The target is a SiaC family regulatory phosphoprotein domain-containing protein from unclassified Bacteroides.

Target sequence: MEILQIPEKNHTPRILLDPGAGIFEFEGISLPEDLFAFYMPVLEWLDAYLAAIRKVENQFSFPAPKVSFKMTYYNSGSVRMLIFILQKLRMIADIQTDTVIDWYYEEEDLHILENGKDLAELTGVTFQFKVLKD

Starting minibinder sequence: QKEKEEEKEEIIEMIIALIIFTIEDIIEEIEELKQVGPGDKEERRELITIIIILIRQLKFLIERLKKAISQ

In silico complex, binder last:
């Protein structure tokens, strides 16, 4: 599978999906003008990844990913897409049981922590909650 | 000194814009929730969760606005 890289843009997040390194990163503000055009490639990539790890011949092809979320502001459509992303990550973690999913928040931004707790309850994902330093 | 006042005004304007966008999103999600039937529990849970997240964001932005004005 190829790496998916989306650079940070004005009001859209940086996204890195590197299956060979086992690194999935989601960072920044999510206020895309065209929600579907921005997120559909991400959802399709995750579906393809999920299909790949379900095949016996791919059993050792991909390390369990270390996933990180460092997101600060989002519109309602972006929260919906995040829910879809987290549902796919839960399925990935069910297969690749060493998967680690970090949810970052700043000490002054406790609402981000509470959002992660609500999203985990809704989607079944288990987060490691981490404080951003500096 | 004039440069700091202009930066302060830009920050305030940005926070106000984000507040307005967040309020508009909350209203849209409430309207969507009103159209979802009570038997569709999964969709209702999602909408309620989204609304709660947006309300937390709104409260945080209001606190930031109050600080930016009073500094």
């Amino acid at each position: 599978m190829e790496i998916l890289q989306i650079p940070e843009k004005n009001h859209t997040p940086r996204i890195l999906l590197d299956p060979g390194a086992g690194i999935f990163e989601f960072e920044g503000i999510s206020l895309p003008e065209d929600l579907f055009a921005f997120y559909m490639p991400v959802l399709e990539w995750l579906d393809a990844y999920l299909a790949a790890i379900r095949k016996v011949e791919n059993q050792f092809s991909f390390p369990a990913p270390k996933v990180s979320f460092k997101m600060t502001y989002y519109n309602s459509g972006s929260v919906r897409m995040l829910i879809f992303i987290l549902q796919k990550l839960r399925m990935i973690a069910d297969i690749q049981t060493d998967t680690v999913i970090d949810w970052y928040y700043e000490e002054e931004d406790l609402h981000i922590l509470e959002n992660g707790k609500d999203l985990a309850e809704l989607t079944g994902v288990t987060f490691q909650f981490k404080v951003l330093k500096d | 000194q004039k440069e700091k006042e202009e930066e302060k005004e830009e920050i305030i304007e940005m926070i106000i814009a984000l507040i307005i966008f967040t309020i508009e999103d909350i209203i849209e999600e409430i309207e969507e929730l009103k159209q979802v039937g009570p038997g569709d529990k999964e969709e209702r849970r999602e909408l309620i969760t989204i609304i709660i997240i947006l309300i937390r964001q709104l409260k945080f932005l209001i606190e930031r606005l109050k600080k930016a004005i009073s500094q």

All structures and binding effects described here are computed predictions, not laboratory measurements.

The first variant combines Leu54→Gln, Arg56→Gln and Gln57→Ile in the binder's second helix, and it ranks far lower than the starting design. Originally, Leu54 rests against the target's Ser76, Arg56 forms a hydrogen bond with target Asn115 and a salt bridge with Asp118, and Gln57 hydrogen-bonds to the backbone of target Tyr74. The variant cannot be placed reliably on the target, so its contacts are unknown. Losing these polar links together is a plausible cause.

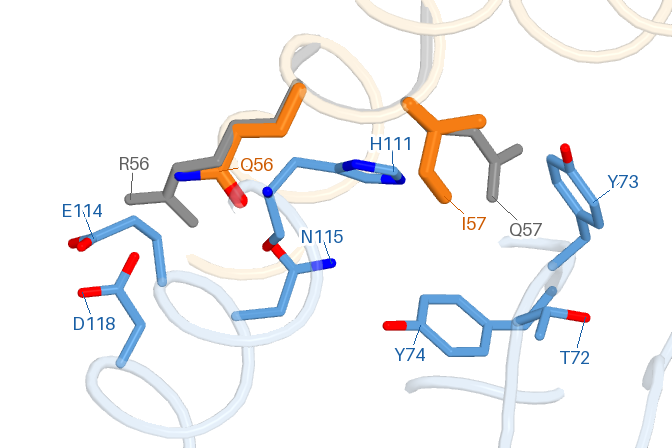
Gln57→Ile and Arg56→Gln, overlaid on the starting pose near target Tyr74, Asn115 and Asp118, with old side chains in gray, new ones in orange and target residues in blue. These views use one predicted model apiece and draw its polar contacts as dashes; only those that persist from model to model count as bonds in the text.

Applied to the starting design, Glu46→Met, Ile50→Tyr and Ile52→His are predicted to weaken binding greatly. Met46 gains contact with the target's Ile83 and Leu122, while position 52 still only grazes Asp118. Ile50 had nestled among target Ser76, Val79, Arg80 and Ile83, and tyrosine loses the Ser76 contact. Its large ring may fit this site poorly, though the edit is not tested alone.

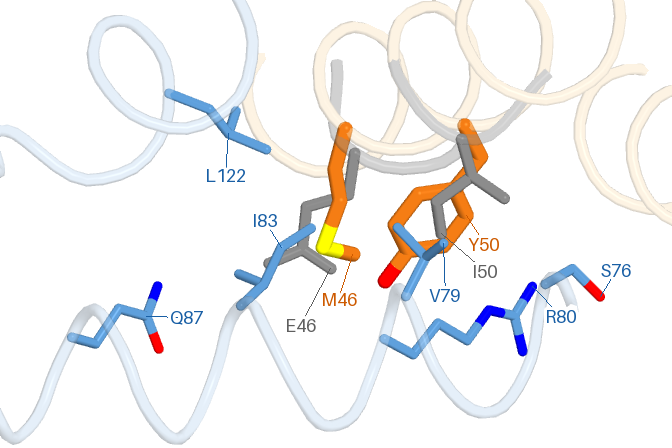
Ile50→Tyr and Glu46→Met beside target Ser76, Val79, Arg80, Ile83 and Leu122.

Glu46→Gln with Gln57→Leu is expected to hurt binding. Gln46 settles against the target's Leu122. Leu57 still touches target Tyr73, but a hydrocarbon side chain cannot keep the hydrogen bond to the Tyr74 backbone. This suggests that filling the space at position 57 is not enough.

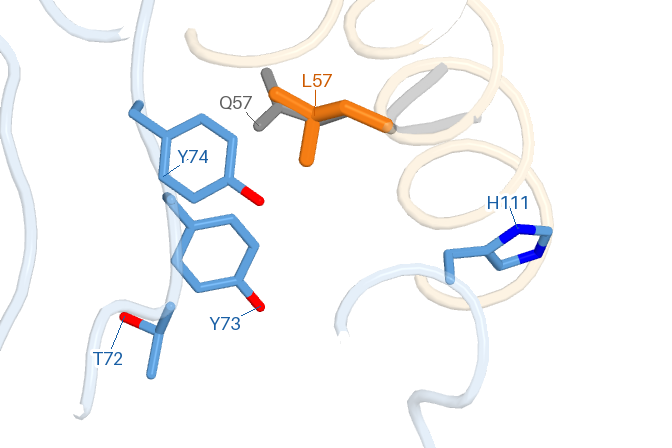
Gln57→Leu near target Tyr73 and Tyr74.

A variant carrying Glu29→Arg, Gln57→Arg and Phe60→Ile ranks far lower than the start. In the binder's first helix, Glu29 had formed a salt bridge with target Arg80, and arginine instead brings like charges together. Arg57 loses the bond to the target's Tyr74 backbone, and Ile60 reaches target His111 but no longer Asp109. Binder Ile53 and Leu61 also lose touch with target Tyr74 and Tyr73, respectively. Repulsion and lost contacts may both contribute.

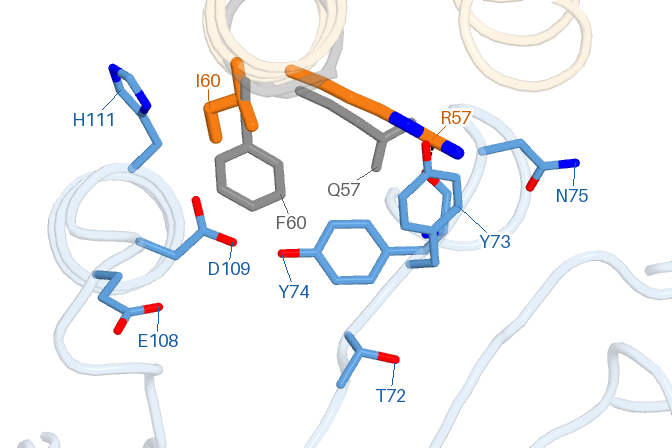
Gln57→Arg and Phe60→Ile near target Tyr73, Tyr74, Asp109 and His111.

Together, Leu54→Asn, Phe60→Lys and Leu61→Val are predicted to diminish binding. Lys60 gains a salt bridge with target Asp109 and a hydrogen bond to the Thr72 backbone, but gives up the ring's contact with His111. Asn54 and Val61 keep their predecessors' partners, while binder Ile50 loses target Val79. The new polar bonds may not repay the loss of hydrophobic surface, since polar groups must shed water to form them.

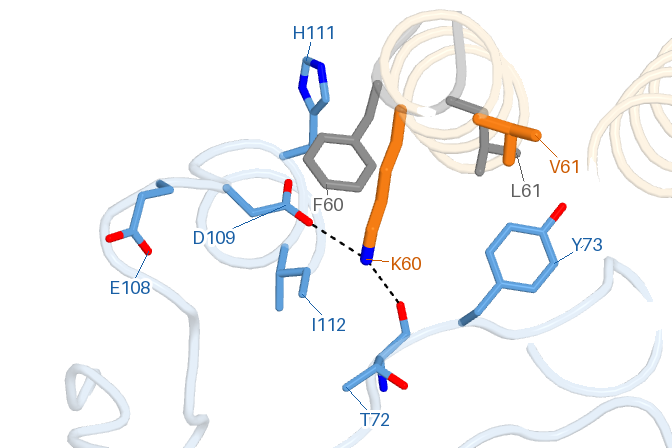
Phe60→Lys and Leu61→Val near target Thr72, Tyr73, Asp109 and His111.

The single edit Met14→Tyr is predicted to boost binding. Methionine at this first-helix position has no lasting contact with the target, whereas tyrosine lies against the target's His11. The broad, rigid ring probably extends the interface to a residue that was going unused. This variant becomes the running best.

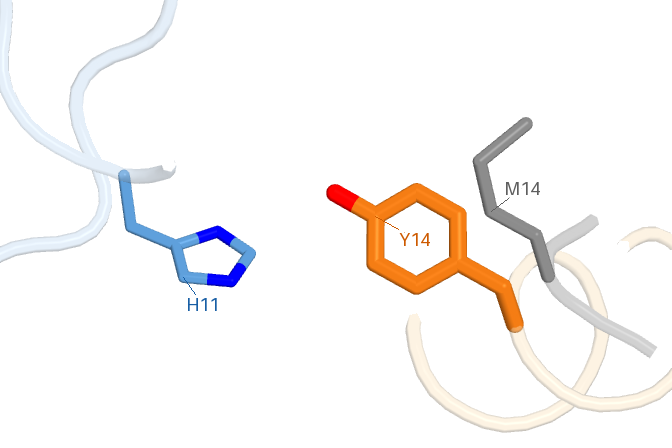
Met14→Tyr beside target His11.

Tyr14→His with Asp25→Ser ranks lower than the new running best. His14 does not hold the contact with target His11. Asp25, also in the first helix, had hydrogen-bonded to the backbone of target Ser76, which serine here only brushes. Binder Glu46 also loses contact with target Ile83. Since each edit removes an interaction, either could account for the drop.

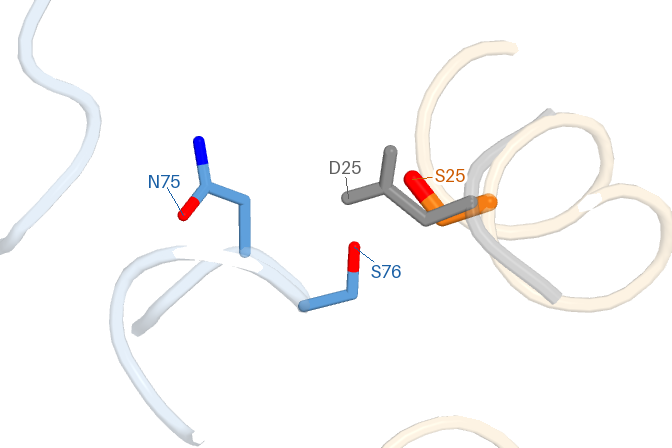
Asp25→Ser beside target Asn75 and Ser76.

On its own, Arg56→Gln is predicted to weaken binding. Arginine lies along the target's His111 and Glu114, hydrogen-bonds to Asn115 and pairs with Asp118. The shorter, neutral glutamine makes only glancing contacts and no salt bridge. This acidic face of the target helix appears to reward arginine's reach and positive charge.

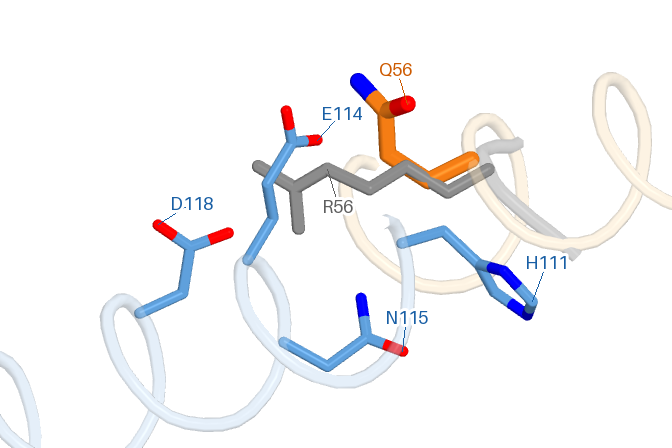
Arg56→Gln facing target His111, Glu114, Asn115 and Asp118.

The pair Glu29→Pro and Glu46→Ile is predicted to strengthen binding. Pro29 stays against target Ser76 but gives up the hydrogen bond to it and the salt bridge with Arg80. Ile46 no longer reaches target Ile83, but offers Leu122 a hydrophobic partner in place of a charged one.

The first helix seems to resettle: binder Phe21 now meets target Leu31, and Asp25 gains contact with target Asn75 and a further hydrogen bond to Ser76. Meanwhile, binder Tyr14, Arg45 and Thr49 lose their links to target His11, Glu121 and Asp118, respectively. A better fit around Ser76 or Leu122 may outweigh these losses. Both edits join the running best.

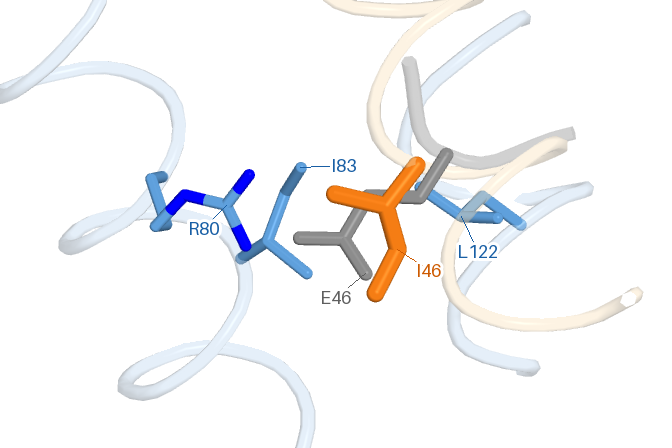
Glu46→Ile near target Arg80, Ile83 and Leu122.

Ile30→Thr and Leu47→Ile leave predicted binding about the same. Position 30 makes no persistent target contact with either side chain, and position 47 only skims target Arg80 before and after. Such peripheral sites probably have little influence, and neither edit is kept.

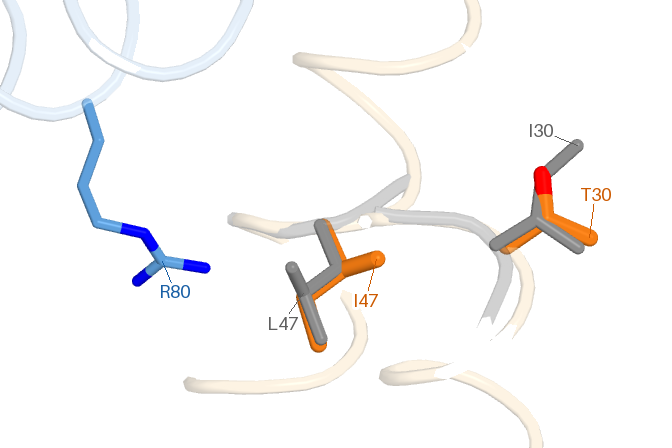
Leu47→Ile and Ile30→Thr with target Arg80.

Thr22→Pro is expected to hurt binding. Threonine in the first helix hydrogen-bonds to the target's Tyr73, whereas proline has no hydroxyl and hardly reaches it. Binder Leu61 picks up a contact with Tyr73, apparently without making up the difference. Proline can also distort a helix, although its acceptance at position 29 suggests that this cost depends on the site.

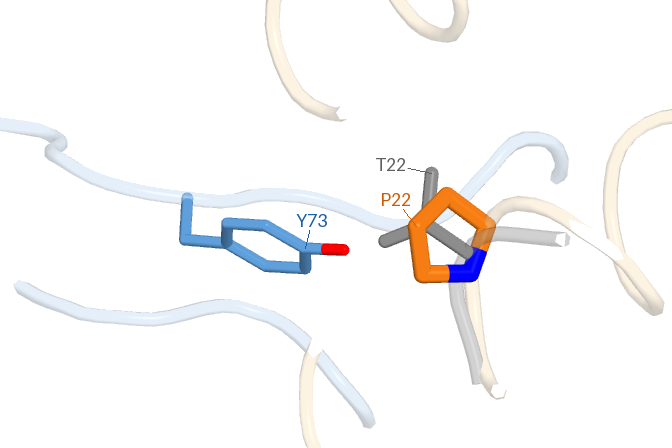
Thr22→Pro beside target Tyr73.

With Ala17→Gly and Gln57→Asn, the design ranks about level with the running best. Position 17 has no stable target contact either way. The shorter Asn57 loses glutamine's contacts with target Tyr73 and Tyr74, including the backbone bond, but finds a hydrogen bond to Asn115. Binder Leu54 also loses target Asn75. The new bond may offset these losses. Neither edit is carried forward.

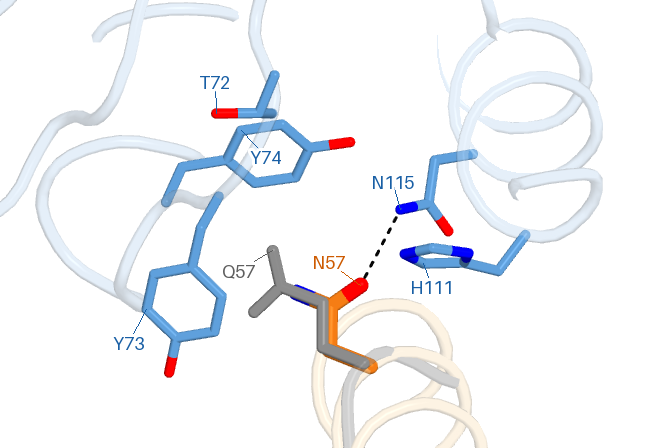
Gln57→Asn among target Tyr73, Tyr74 and Asn115.

Combining Phe21→Glu, Asp25→Ser and Leu54→Met is expected to help binding. Glu21 retains contact with target Leu31 and adds a hydrogen bond to Asn75. Ser25 hydrogen-bonds to target Ser76 through both backbone and side-chain atoms. Met54 touches target Asn75 and Ser76, as leucine did, and binder Thr49 regains target Asp118. All three edits enter the running best.

Asp25→Ser appeared earlier in a lower-ranking variant, where the serine scarcely reached the target. With Pro29 and Glu21 now nearby, its small size may let the helix approach more closely. The same edit can make different contacts in different surroundings.

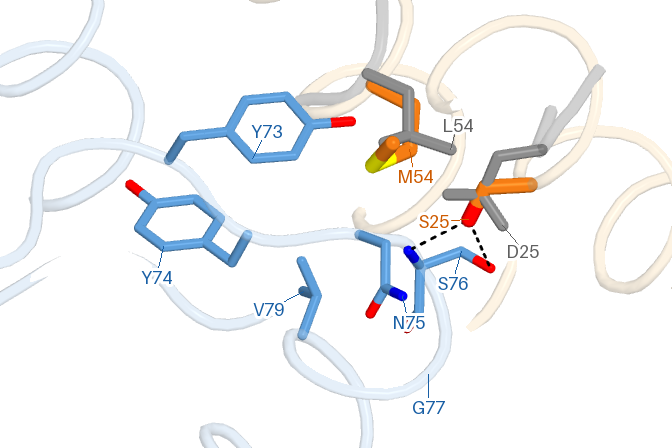
Asp25→Ser and Leu54→Met around target Asn75, Ser76 and Gly77.

Ser25→Leu is predicted to diminish binding sharply. Leucine touches target Asn75 and keeps the bond from its own backbone to Ser76, but serine's other hydrogen bonds disappear. Binder Glu21 also loses its hold on target Leu31 and Asn75. A bulky side chain without a hydroxyl probably both removes bonds and crowds this close approach.

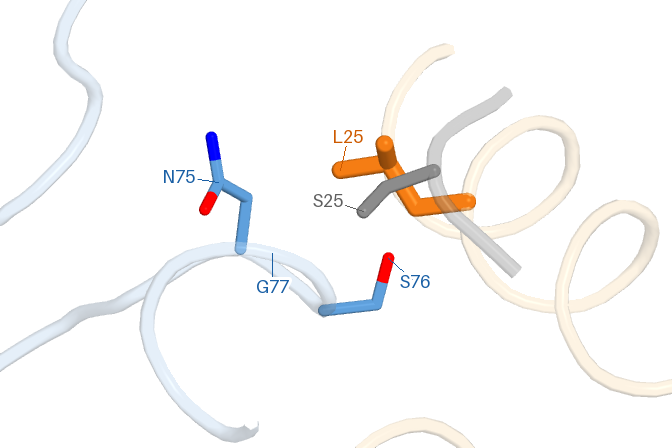
Ser25→Leu beside target Asn75, Ser76 and Gly77.

Pro38→Lys, Gln57→Asn and Phe60→His together make little difference to predicted binding. Position 38, in the binder's loop, has no lasting contact with the target. Asn57 gives up contact with target Tyr73 but hydrogen-bonds to both the Tyr74 backbone and Asn115. His60 keeps a ring against target His111 and hydrogen-bonds to it and to Asp109. This looks like an even trade of packing for polar bonds, and the running best is unchanged.

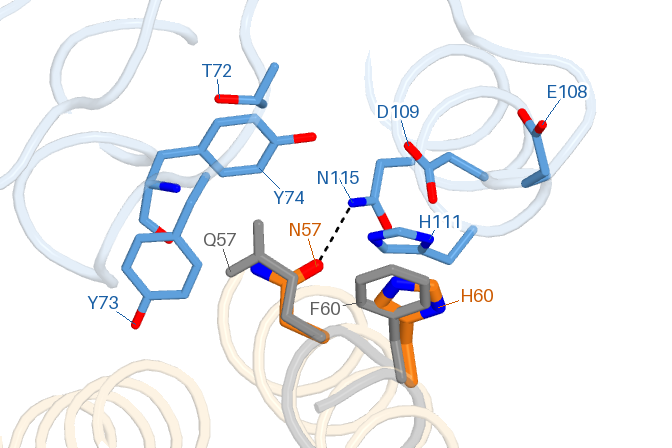
Gln57→Asn and Phe60→His near target Tyr74, Asp109, His111 and Asn115.

Pro29→Glu, which restores the starting residue, ranks lower than the running best. Glutamate recovers its hydrogen bond to target Ser76 but not the salt bridge with Arg80. Binder Glu21 loses target Leu31 and Asn75, and the Ser25 backbone loses its bond to Ser76. Because this edit stands alone, it supports a role for proline in this design, probably in positioning its neighbors along the first helix.

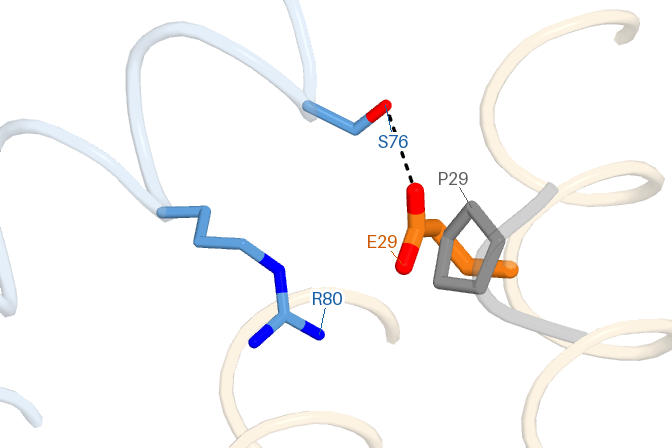
Pro29→Glu near target Ser76 and Arg80.

The best design overall carries Met14→Tyr, Phe21→Glu, Asp25→Ser, Glu29→Pro, Glu46→Ile and Leu54→Met. It ranks far higher than the start, and its interface is predicted with confidence.

Final sequence: QKEKEEEKEEIIEYIIALIIETIESIIEPIEELKQVGPGDKEERRILITIIIIMIRQLKFLIERLKKAISQ

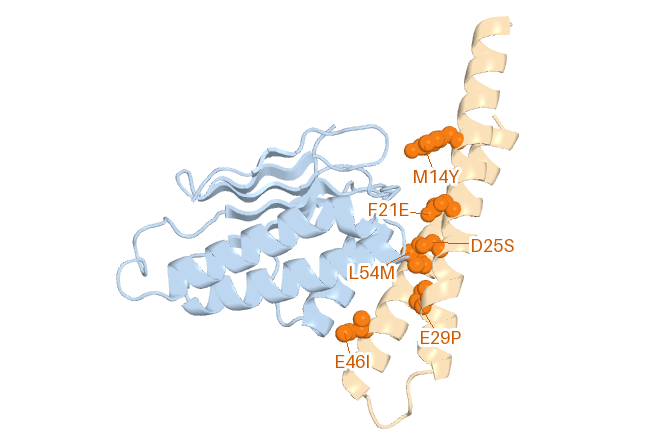
The final complex, with the target in pale blue, the binder in pale orange and side chains that differ from the start as orange spheres.

The predictions favor a binder whose first helix fits closely against the target's Tyr73 to Ser76 stretch. Single edits support threonine at binder position 22 for its bond to Tyr73, a small hydrogen-bonding serine at 25, and proline at 29. Glu21 adds a bond to target Asn75, though its benefit is not isolated. Tyr14 is favored when introduced, but its contact with target His11 does not persist.

On the second helix, the favored pattern is a hydrophobic center with polar anchors. Binder Ile46, Thr49, Ile50 and Ile53 cover the target's Val79, Ile83, Leu119 and Leu122, with Met54 against Asn75 and Ser76. Position 56 prefers a long, positive arginine reaching target Asp118. Position 57 appears to suit an amide that can bond to the target's Tyr74 backbone or Asn115, and position 60 an aromatic ring against His111. Binder Glu32 and Glu43, never varied, form salt bridges with target Arg80.

The predictions argue against bulk at binder position 25, proline at 22 and removing the arginine at 56. Less certainly, because these edits come only in combinations, they disfavor a large ring at 50, a hydrophobic or positive side chain at 57, losing the ring at 60, and a positive charge next to the target's Arg80.